# Reading a nanobody interface on 4-hydroxybenzoyl-CoA thioesterase

A proline, the first of two in a row, sits in a surface loop of our target, bacterial 4-hydroxybenzoyl-CoA thioesterase. Three aromatic side chains of the starting binder, a 118-residue nanobody, gather around its ring.

Target sequence: MTERLDAYRDRLRGFLPDLLGVRLLEVSPERVTAELEVRRELCTVPGILHGGAIMAFADTLGAVATVATIPPGAGTTTIESKSNFFAPGREGTVVRGETTPLHKGRRTMTWQTRVTDPDGRLLAVVTQTQLISPPEGP

Starting nanobody: QWQLVESGGGLVQAGGSLRLSCTASGFTLSNYHMGWYRQTAGNEREWVAFISTDNIIWYADSVKGRFTISRDNAKNTVYLQMNSLKPEDTAVYYCAARSVSDPYKYHWGQGTPVTVSS

The two are predicted to dock like this:
């Protein structure tokens, strides 16, 4: 049976990542990839992808990557996120996010997300740290 | 087909030790997050220990310091070393493999009973 992303998509339904239109493409221990259509509602003037939308996109991917690794019932919370913005994402294009680990530990995980346009131009890099709360015992 | 087979359960005195084994057939264990769970009659399965594909390890508070999970990829086997056993540890112990792409998809073994007498 082929593994599917439906569990992640169902979990996100009705929340901010769904509102943004985040489309997960791959979830694995070493990589999470997704796409985001740059709709007008995600833009700032003069019609480029809002930095806040990029931050929310990357935060989603780092959280998915963490959930893919931690035990059932464990929680995760973003405790640090830093973004560098290099180039505009133009309205009407589809941007790609690729999240890879910088550190995976029992208590924290740090992820780097590269956001690129359809031509492969680097638009932004986000690093973020997720704090892991273990599940409660019986 | 896909199977997880637990072994090593049995009767042991309080304070004693047991080593449970779980051998996978039909799939490569190293590609899955692995865990141990336990269940007493009339209760839901309780998580005990978990080891990620990257060998990051977590334990339930009730067993921390007493139980050790490990994985031998060459033998396609995961272990649970249970030391300082208490009557409260009496349960059927299950091995589980969790998909890396779907955190709710589990493959379960049939279980091995452990009884800890006082």
């Amino acid at each position: 049976m082929t593994e599917r992303l439906d569990a992640y998509r169902d979990r996100l339904r009705g929340f901010l990542p769904d509102l943004l239109g985040v489309r997960l493409l791959e979830v694995s221990p070493e990589r999470v990839t997704a796409e985001l259509e740059v709709r007008r509602e995600l833009c700032t003037v003069p019609g480029i992808l809002h930095g806040g939308a990029i931050m929310a996109f990357a935060d989603t991917l780092g959280a998915v990557a963490t959930v893919a690794t931690i035990p059932p019932g464990a929680g995760t919370t973003t405790i640090e996120s830093k973004s560098n913005f290099f180039a505009p994402g133009r309205e009407g294009t589809v941007v790609r996010g690729e999240t890879t680990p910088l550190h995976k530990g029992r208590r924290t995980m740090t992820w780097q997300t590269r956001v690129t346009d359809p031509d492969g131009r680097l638009l932004a890099v986000v690093t973020q740290t997720q704090l892991i709360s273990p599940p409660e015992g019986p | 087909q896909w199977q997880l087979v637990e072994s090593g359960g049995g009767l042991v005195q309080a304070g004693g030790s047991l080593r449970l084994s779980c051998t996978a057939s039909g799939f490569t264990l190293s590609n899955y997050h692995m865990g141990w769970y336990r269940q007493t009659a009339g209760n839901e399965r309780e998580w005990v220990a978990f080891i990620s594909t990257d060998n990051i390890i977590w334990y339930a508070d009730s067993v921390k310091g007493r139980f050790t999970i490990s994985r031998d990829n060459a033998k396609n086997t995961v272990y649970l070393q249970m030391n300082s056993l208490k009557p409260e540890d009496t349960a059927v112990y299950y091995c589980a493999a969790r998909s890396v792409s779907d955190p709710y998809k589990y493959h379960w073994g049939q279980g091995t009973p452990v009884t800890v007498s006082s």

Every structure here is modelled, and every verdict on binding is a prediction from that model rather than a measurement. Each candidate makes one or more swaps in the template, the best binder so far. Numbering runs sequentially along each chain, not by an antibody scheme.

## F50L and P103Y

Would the F50L, P103Y variant be preferred over the template for engaging the target?

Result: No, the template is predicted to bind far better.

In the template, F50 of CDR2 lies against target I70, P71 and P72, while P103 of CDR3 meets target Y8 and V67. The candidate has no reliable pose. Losing an aromatic ring or adding a bulky one could be responsible, and neither swap is kept.

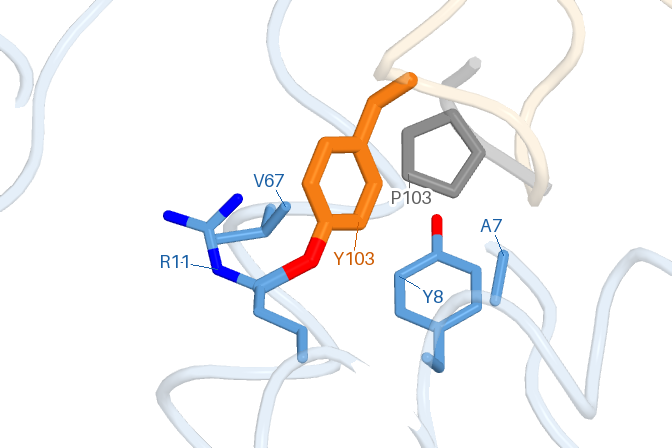
P103Y near target A7, Y8, R11 and V67, with the old side chain gray, the new one orange and target residues blue. The close-ups each come from a single predicted structure, whose polar contacts are dashed; the text follows the consensus of the predictions, so the two can differ.

## P103L

Before P103L goes on the order sheet, does it hurt binding?

Result: No, it is predicted to be essentially neutral.

Leucine covers target Y8 and V67 just as proline does. The backbone of binder V100 gains a hydrogen bond to target Y8, while framework residue Y37 leaves target P72. The template stays.

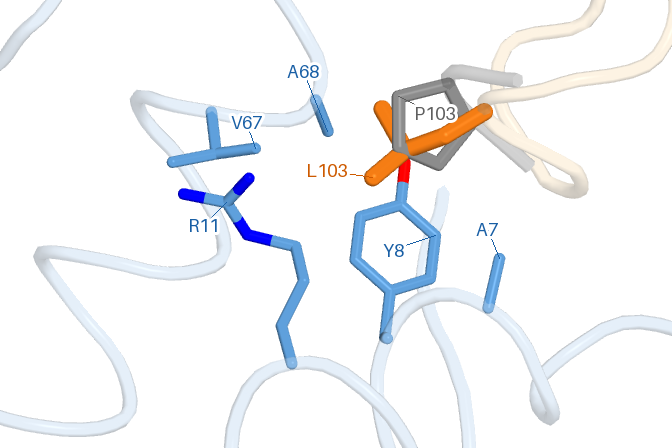
P103L beside target Y8, V67 and A68.

## V100P and Y104V

Do V100P and Y104V improve binding?

Result: No, the prediction is roughly neutral.

In CDR3, P100 keeps valine's contact with target P29 and adds a backbone hydrogen bond to target Y8. V104 only grazes target A7, where tyrosine rests. Binder P103 picks up target A7 and R11, but binder Y37 loses target P72 and binder R98 loses its bond to target A68. Gains and losses may cancel, and the template stands.

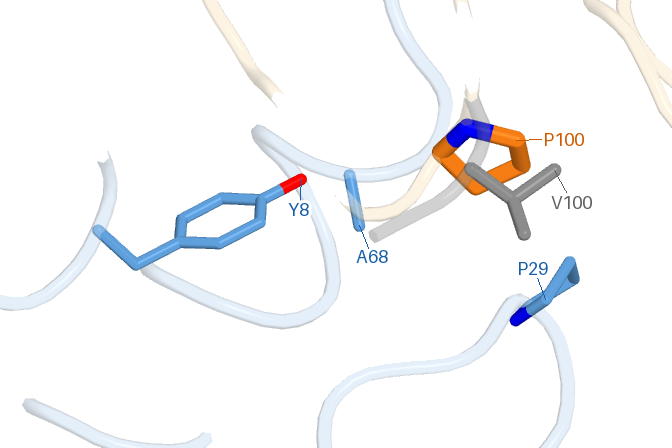
V100P with target Y8, P29 and A68.

## S52H, V100W and D102S

What do S52H, V100W and D102S do to affinity?

Result: They sharply reduce predicted affinity.

Binder S52, in CDR2, brushes target T69. In CDR3, V100 rests on target P29 and D102 skims target R4, A7 and Y8. Two swaps add bulk, so crowding is plausible, but there is no dependable pose to check. All three are dropped.

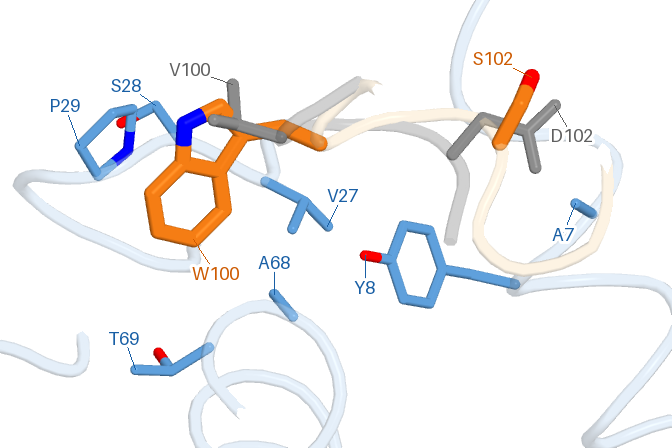
V100W and D102S among target A7, Y8, P29 and A68.

## R98Y, S101T and Y104L

Would a variant with R98Y, S101T and Y104L be preferred over the template?

Result: No, neither is predicted to bind better.

All three sit in CDR3. Position 98 trades hydrogen bonds to the backbone of target A68 and I70 for packing against target P72. Position 101 moves from target E3 to R4, and L104 lets go of target A7. Binder P103 gains target R11, while binder Y37 and W47 lose target P72 and P71, respectively. The template is unchanged.

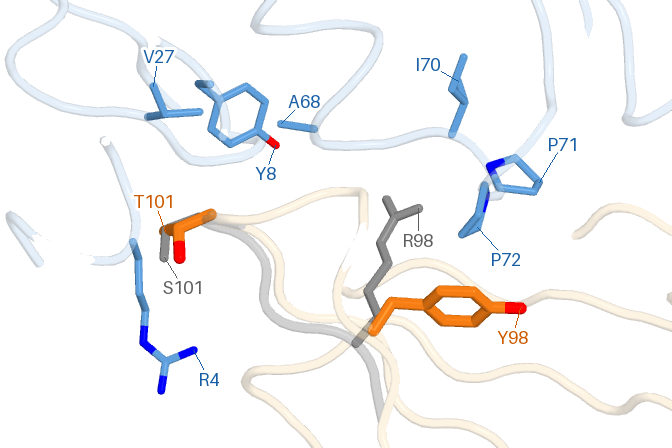
R98Y and S101T near target R4, A68, I70 and P72.

## H33N

Before we order H33N, does it hurt binding?

Result: No, it is predicted to help.

In CDR1, asparagine makes the same hydrogen bond to the backbone of target A68 as histidine. Binder R98 gains contact with target P72 as binder Y37 loses it, and the backbone of binder V100 bonds to target Y8. The smaller side chain may let CDR3 settle, though the contacts do not clearly explain the gain. H33N joins the template.

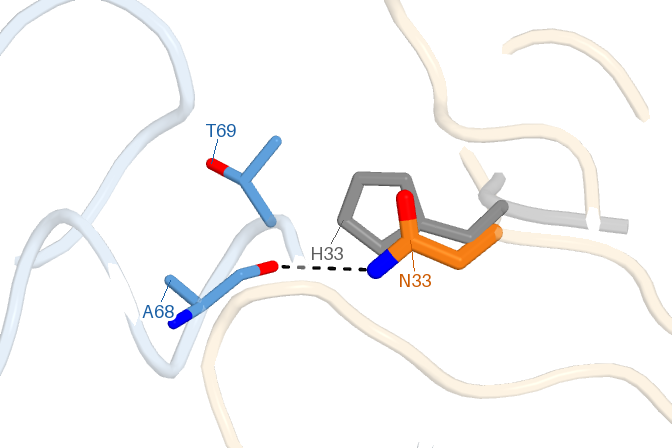
H33N beside target A68 and T69.

## W58V

Does W58V improve binding?

Result: No, it makes predicted binding far worse.

W58 of CDR2 spreads over target I70, P71, R106 and M109 and hydrogen-bonds to the backbone of target R106. Valine has neither the broad ring nor its NH donor, which probably explains why no convincing pose emerges. W58 stays.

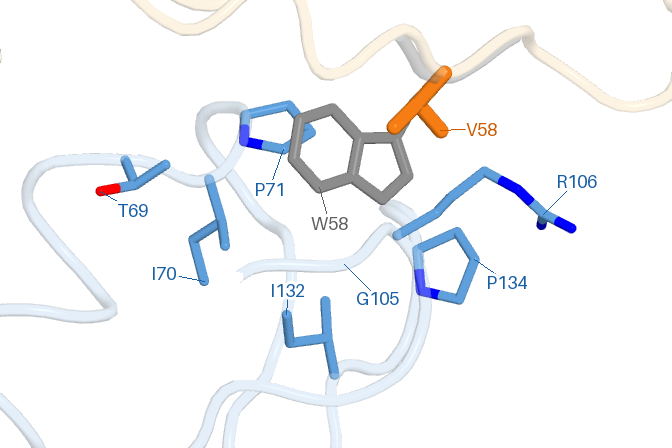
W58V laid onto the template's pose, with target I70, P71 and R106.

## I56Y and S101I

What happens to affinity with I56Y and S101I?

Result: It is predicted to fall steeply.

I56 of CDR2 lies against target K104 and R106, whose long side chains offer nonpolar surface. Binder S101 lightly touches target R4, L5 and Y8. Both replacements are larger, but the candidate cannot be placed reliably, so the cause stays open. Neither is kept.

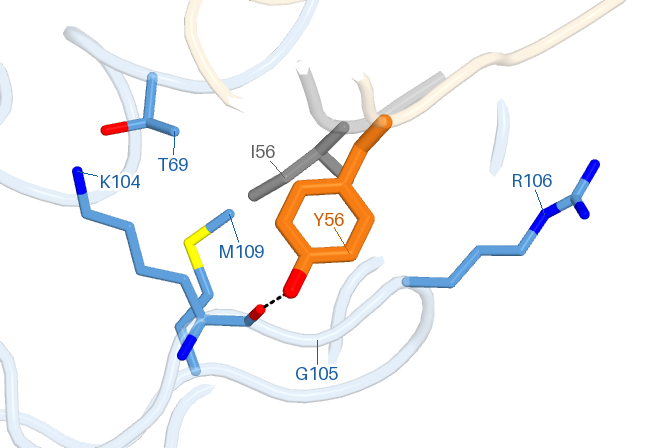
I56Y near target K104, G105, R106 and M109.

## D54Y

Would the D54Y variant be preferred for engaging the target?

Result: No, the template is expected to bind far better.

D54 of CDR2 forms a salt bridge with target K104. Tyrosine instead leans on target K104 and P29 and hydrogen-bonds to the latter's backbone, while binder I56 gains target G105. These additions apparently cannot replace the charge pair, so D54 remains.

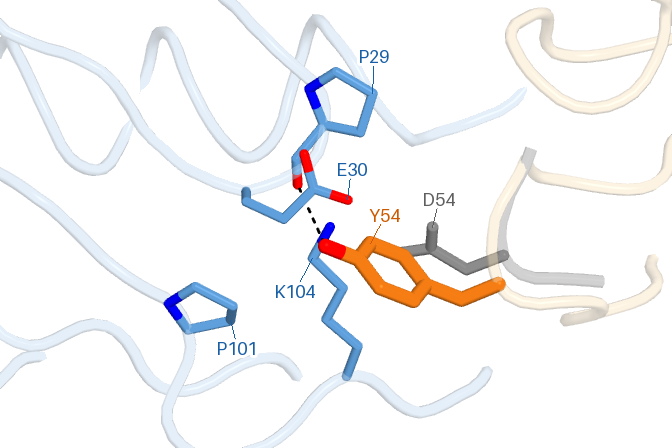
D54Y with target P29, E30 and K104.

## S52V, I57V and Y104P

Before S52V, I57V and Y104P go on the order sheet, do they hurt binding?

Result: Yes, predicted binding suffers badly.

In CDR2, S52 and I57 only graze target T69 and R106, respectively, while binder Y104 rests on target A7 and R11. No trustworthy pose is found. Proline might distort CDR3, or valine might fit poorly at 52, but the effects cannot be separated. The template stands.

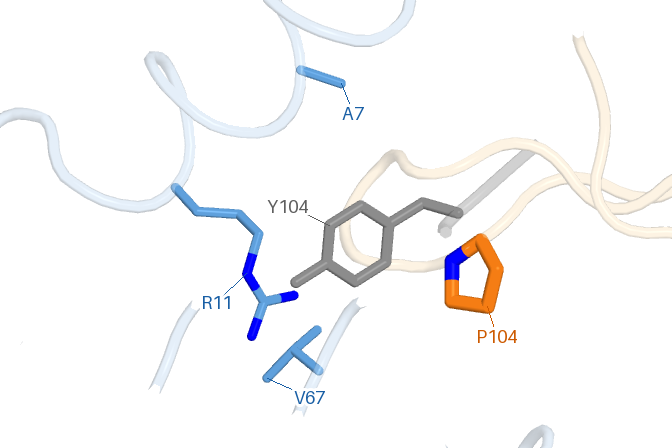
Y104P near target A7, R11 and V67.

## P103L alongside N33

Does P103L improve binding when the template carries N33?

Result: Yes, predicted binding improves.

Leucine now lies against target A7 and Y8, where proline meets target Y8 and V67. Its neighbour Y104 leaves target R11 to touch and hydrogen-bond with target D10. This new seating on the target helix may explain why a once neutral swap now helps: an edit's value can depend on its background. P103L is carried forward.

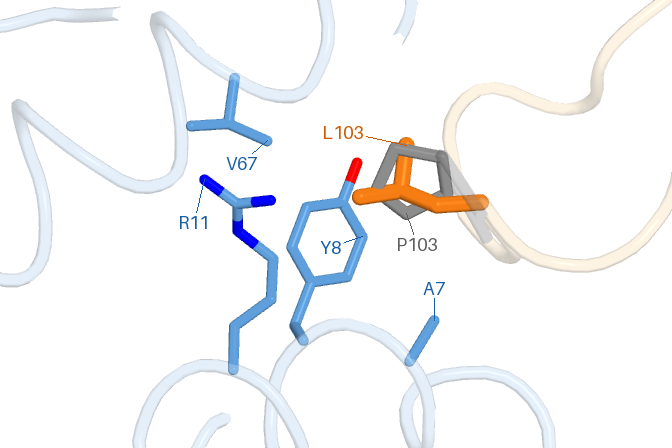
P103L among target A7, Y8, R11 and V67.

## S52N and S101T

What do S52N and S101T do to affinity?

Result: They raise predicted affinity.

Both serines make only glancing contact. Binder N52 now hydrogen-bonds to the backbone of target T69, and binder T101 to that of target V27. Slightly larger polar groups seem to suit these exposed stretches of backbone, although neither swap can take the credit alone. Both enter the template.

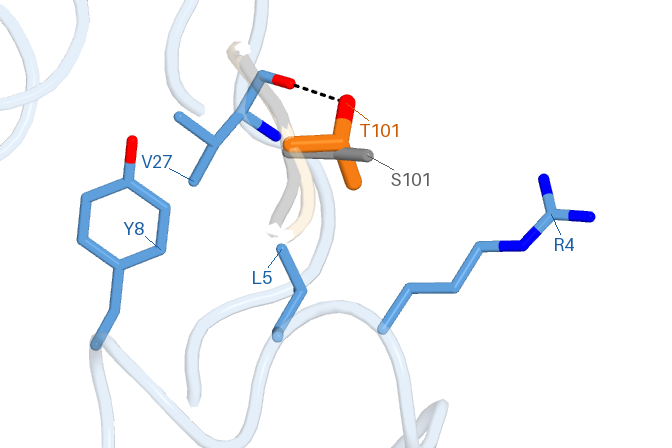
S101T with target R4, L5, Y8 and V27.

## V100P and Y104L

Would the V100P, Y104L variant be preferred over the template?

Result: No, the template is predicted to bind better.

Binder P100 keeps the backbone bond to target Y8 and the contact with target P29, exchanging target S28 for A68. L104 retains target A7 but loses tyrosine's contact with target D6 and bond to target D10. That uncompensated loss may matter, though the paired swaps leave it unproven. Neither is kept.

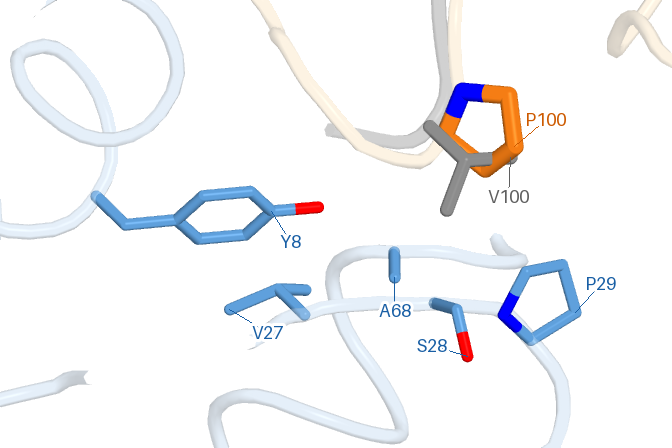
V100P near target Y8, S28, P29 and A68.

## N52Y

Before we order N52Y, does it hurt binding?

Result: Yes, binding is predicted to suffer greatly.

Binder N52 bonds to the backbone of target T69, whereas tyrosine yields no credible pose. Its ring is probably too large for the space, which would also fit the poor showing of the candidate containing S52H. N52 stays.

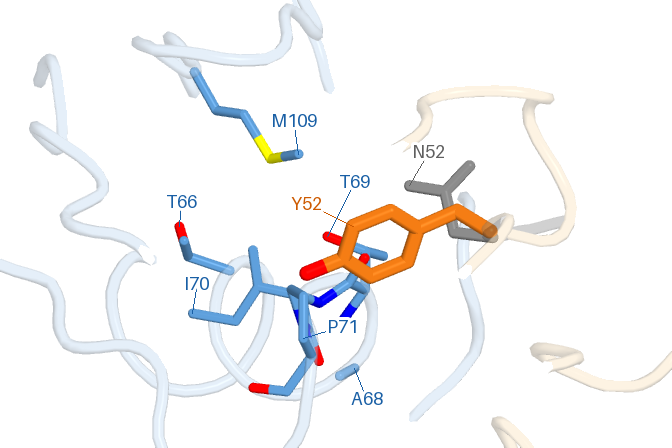
N52Y laid onto the template's pose, with target A68, T69, I70 and M109.

## W58D

Does W58D improve binding?

Result: No, modelled binding is far worse.

Binder W58 covers target I70, P71 and R106 and donates a hydrogen bond to the last one's backbone. With aspartate, no reliable complex forms. As with valine, the missing ring is the likely cause, and a negative charge near the target arginine appears no substitute. W58 remains.

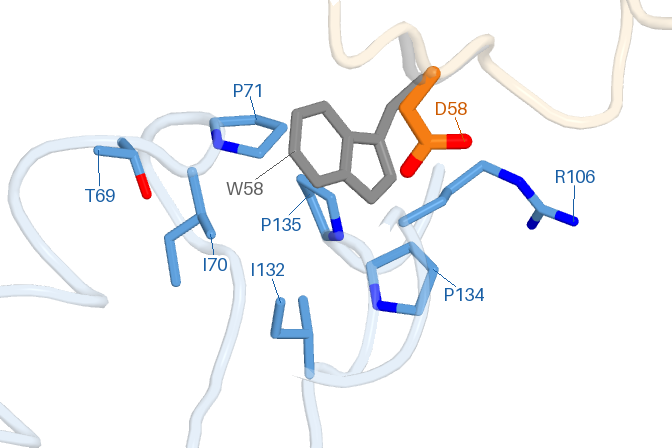
W58D laid onto the template's pose, with target I70, P71, R106 and I132.

## I57T, V100P and Y106V

What do I57T, V100P and Y106V do to affinity?

Result: They are predicted to raise it.

T57 grazes target R106 much as isoleucine does. Binder P100 again exchanges target S28 for A68 while holding target Y8 and P29. In CDR3, V106 gives up tyrosine's faint touch on target P72. Proline may steady the loop, but its earlier pairings are neutral or worse, and the contacts do not identify the cause. All three are carried forward.

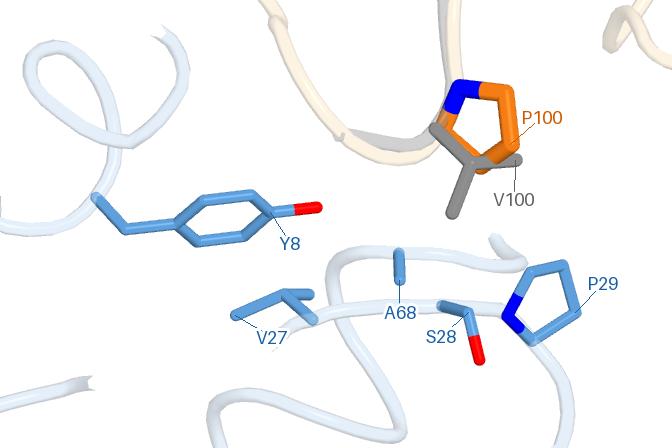
V100P among target Y8, V27, P29 and A68.

## Y104E

Would the Y104E variant be preferred over the template?

Result: No, neither is expected to bind better.

Glutamate keeps target A7, loses target D6, and replaces the hydrogen bond to target D10 with a close approach of like charges. Meanwhile binder S99 bonds to target E3, which binder T101 and D102 also touch, perhaps offsetting the cost. The bond to target D10 therefore looks dispensable, but the template keeps Y104.

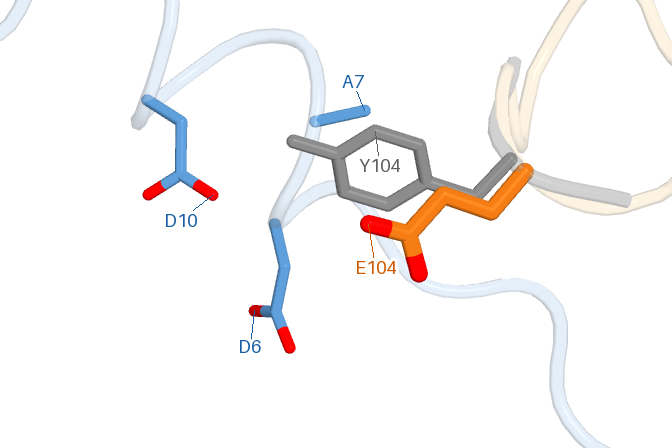
Y104E beside target D6, A7 and D10.

## What this target wants

The best design carries H33N, S52N, I57T, V100P, S101T, P103L and Y106V. It is predicted to bind far better than the start, with a confidently modelled interface.

Final nanobody: QWQLVESGGGLVQAGGSLRLSCTASGFTLSNYNMGWYRQTAGNEREWVAFINTDNITWYADSVKGRFTISRDNAKNTVYLQMNSLKPEDTAVYYCAARSPTDLYKVHWGQGTPVTVSS

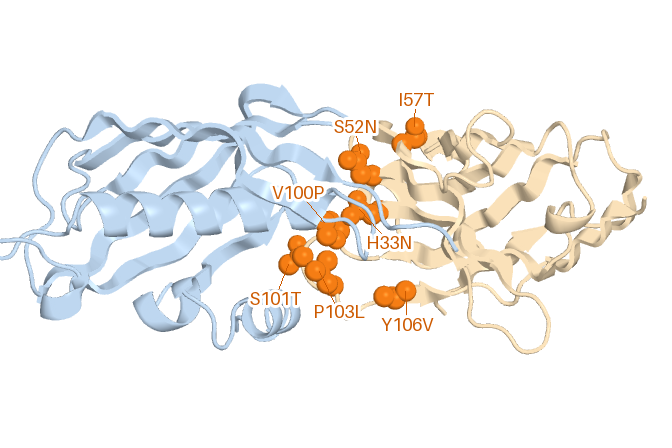
The whole final complex, with the target pale blue, the binder pale orange and side chains that differ from the start as orange spheres.

The predictions favor an aromatic cluster of binder W47, F50 and W58 around target P71, with the clearest evidence for W58. Beside it, they favor an acidic residue at binder position 54 to pair with target K104, while binder I56 lies along target K104 to R106.

Where the target exposes backbone, compact polar side chains do well: binder N33, N52 and T101 reach target A68, T69 and V27, respectively. In CDR3, nonpolar P100 and L103 cover target P29, A68, A7 and Y8, though both swaps fare differently in different company. Tyrosine suits binder position 104, and glutamate is tolerated.

The predictions argue against shrinking binder W58, trading the D54 salt bridge for packing, or placing a large ring at 52. Added bulk at binder positions 56, 100 and 103, in the form of aromatic rings, also deserves caution, although each is seen only together with other swaps.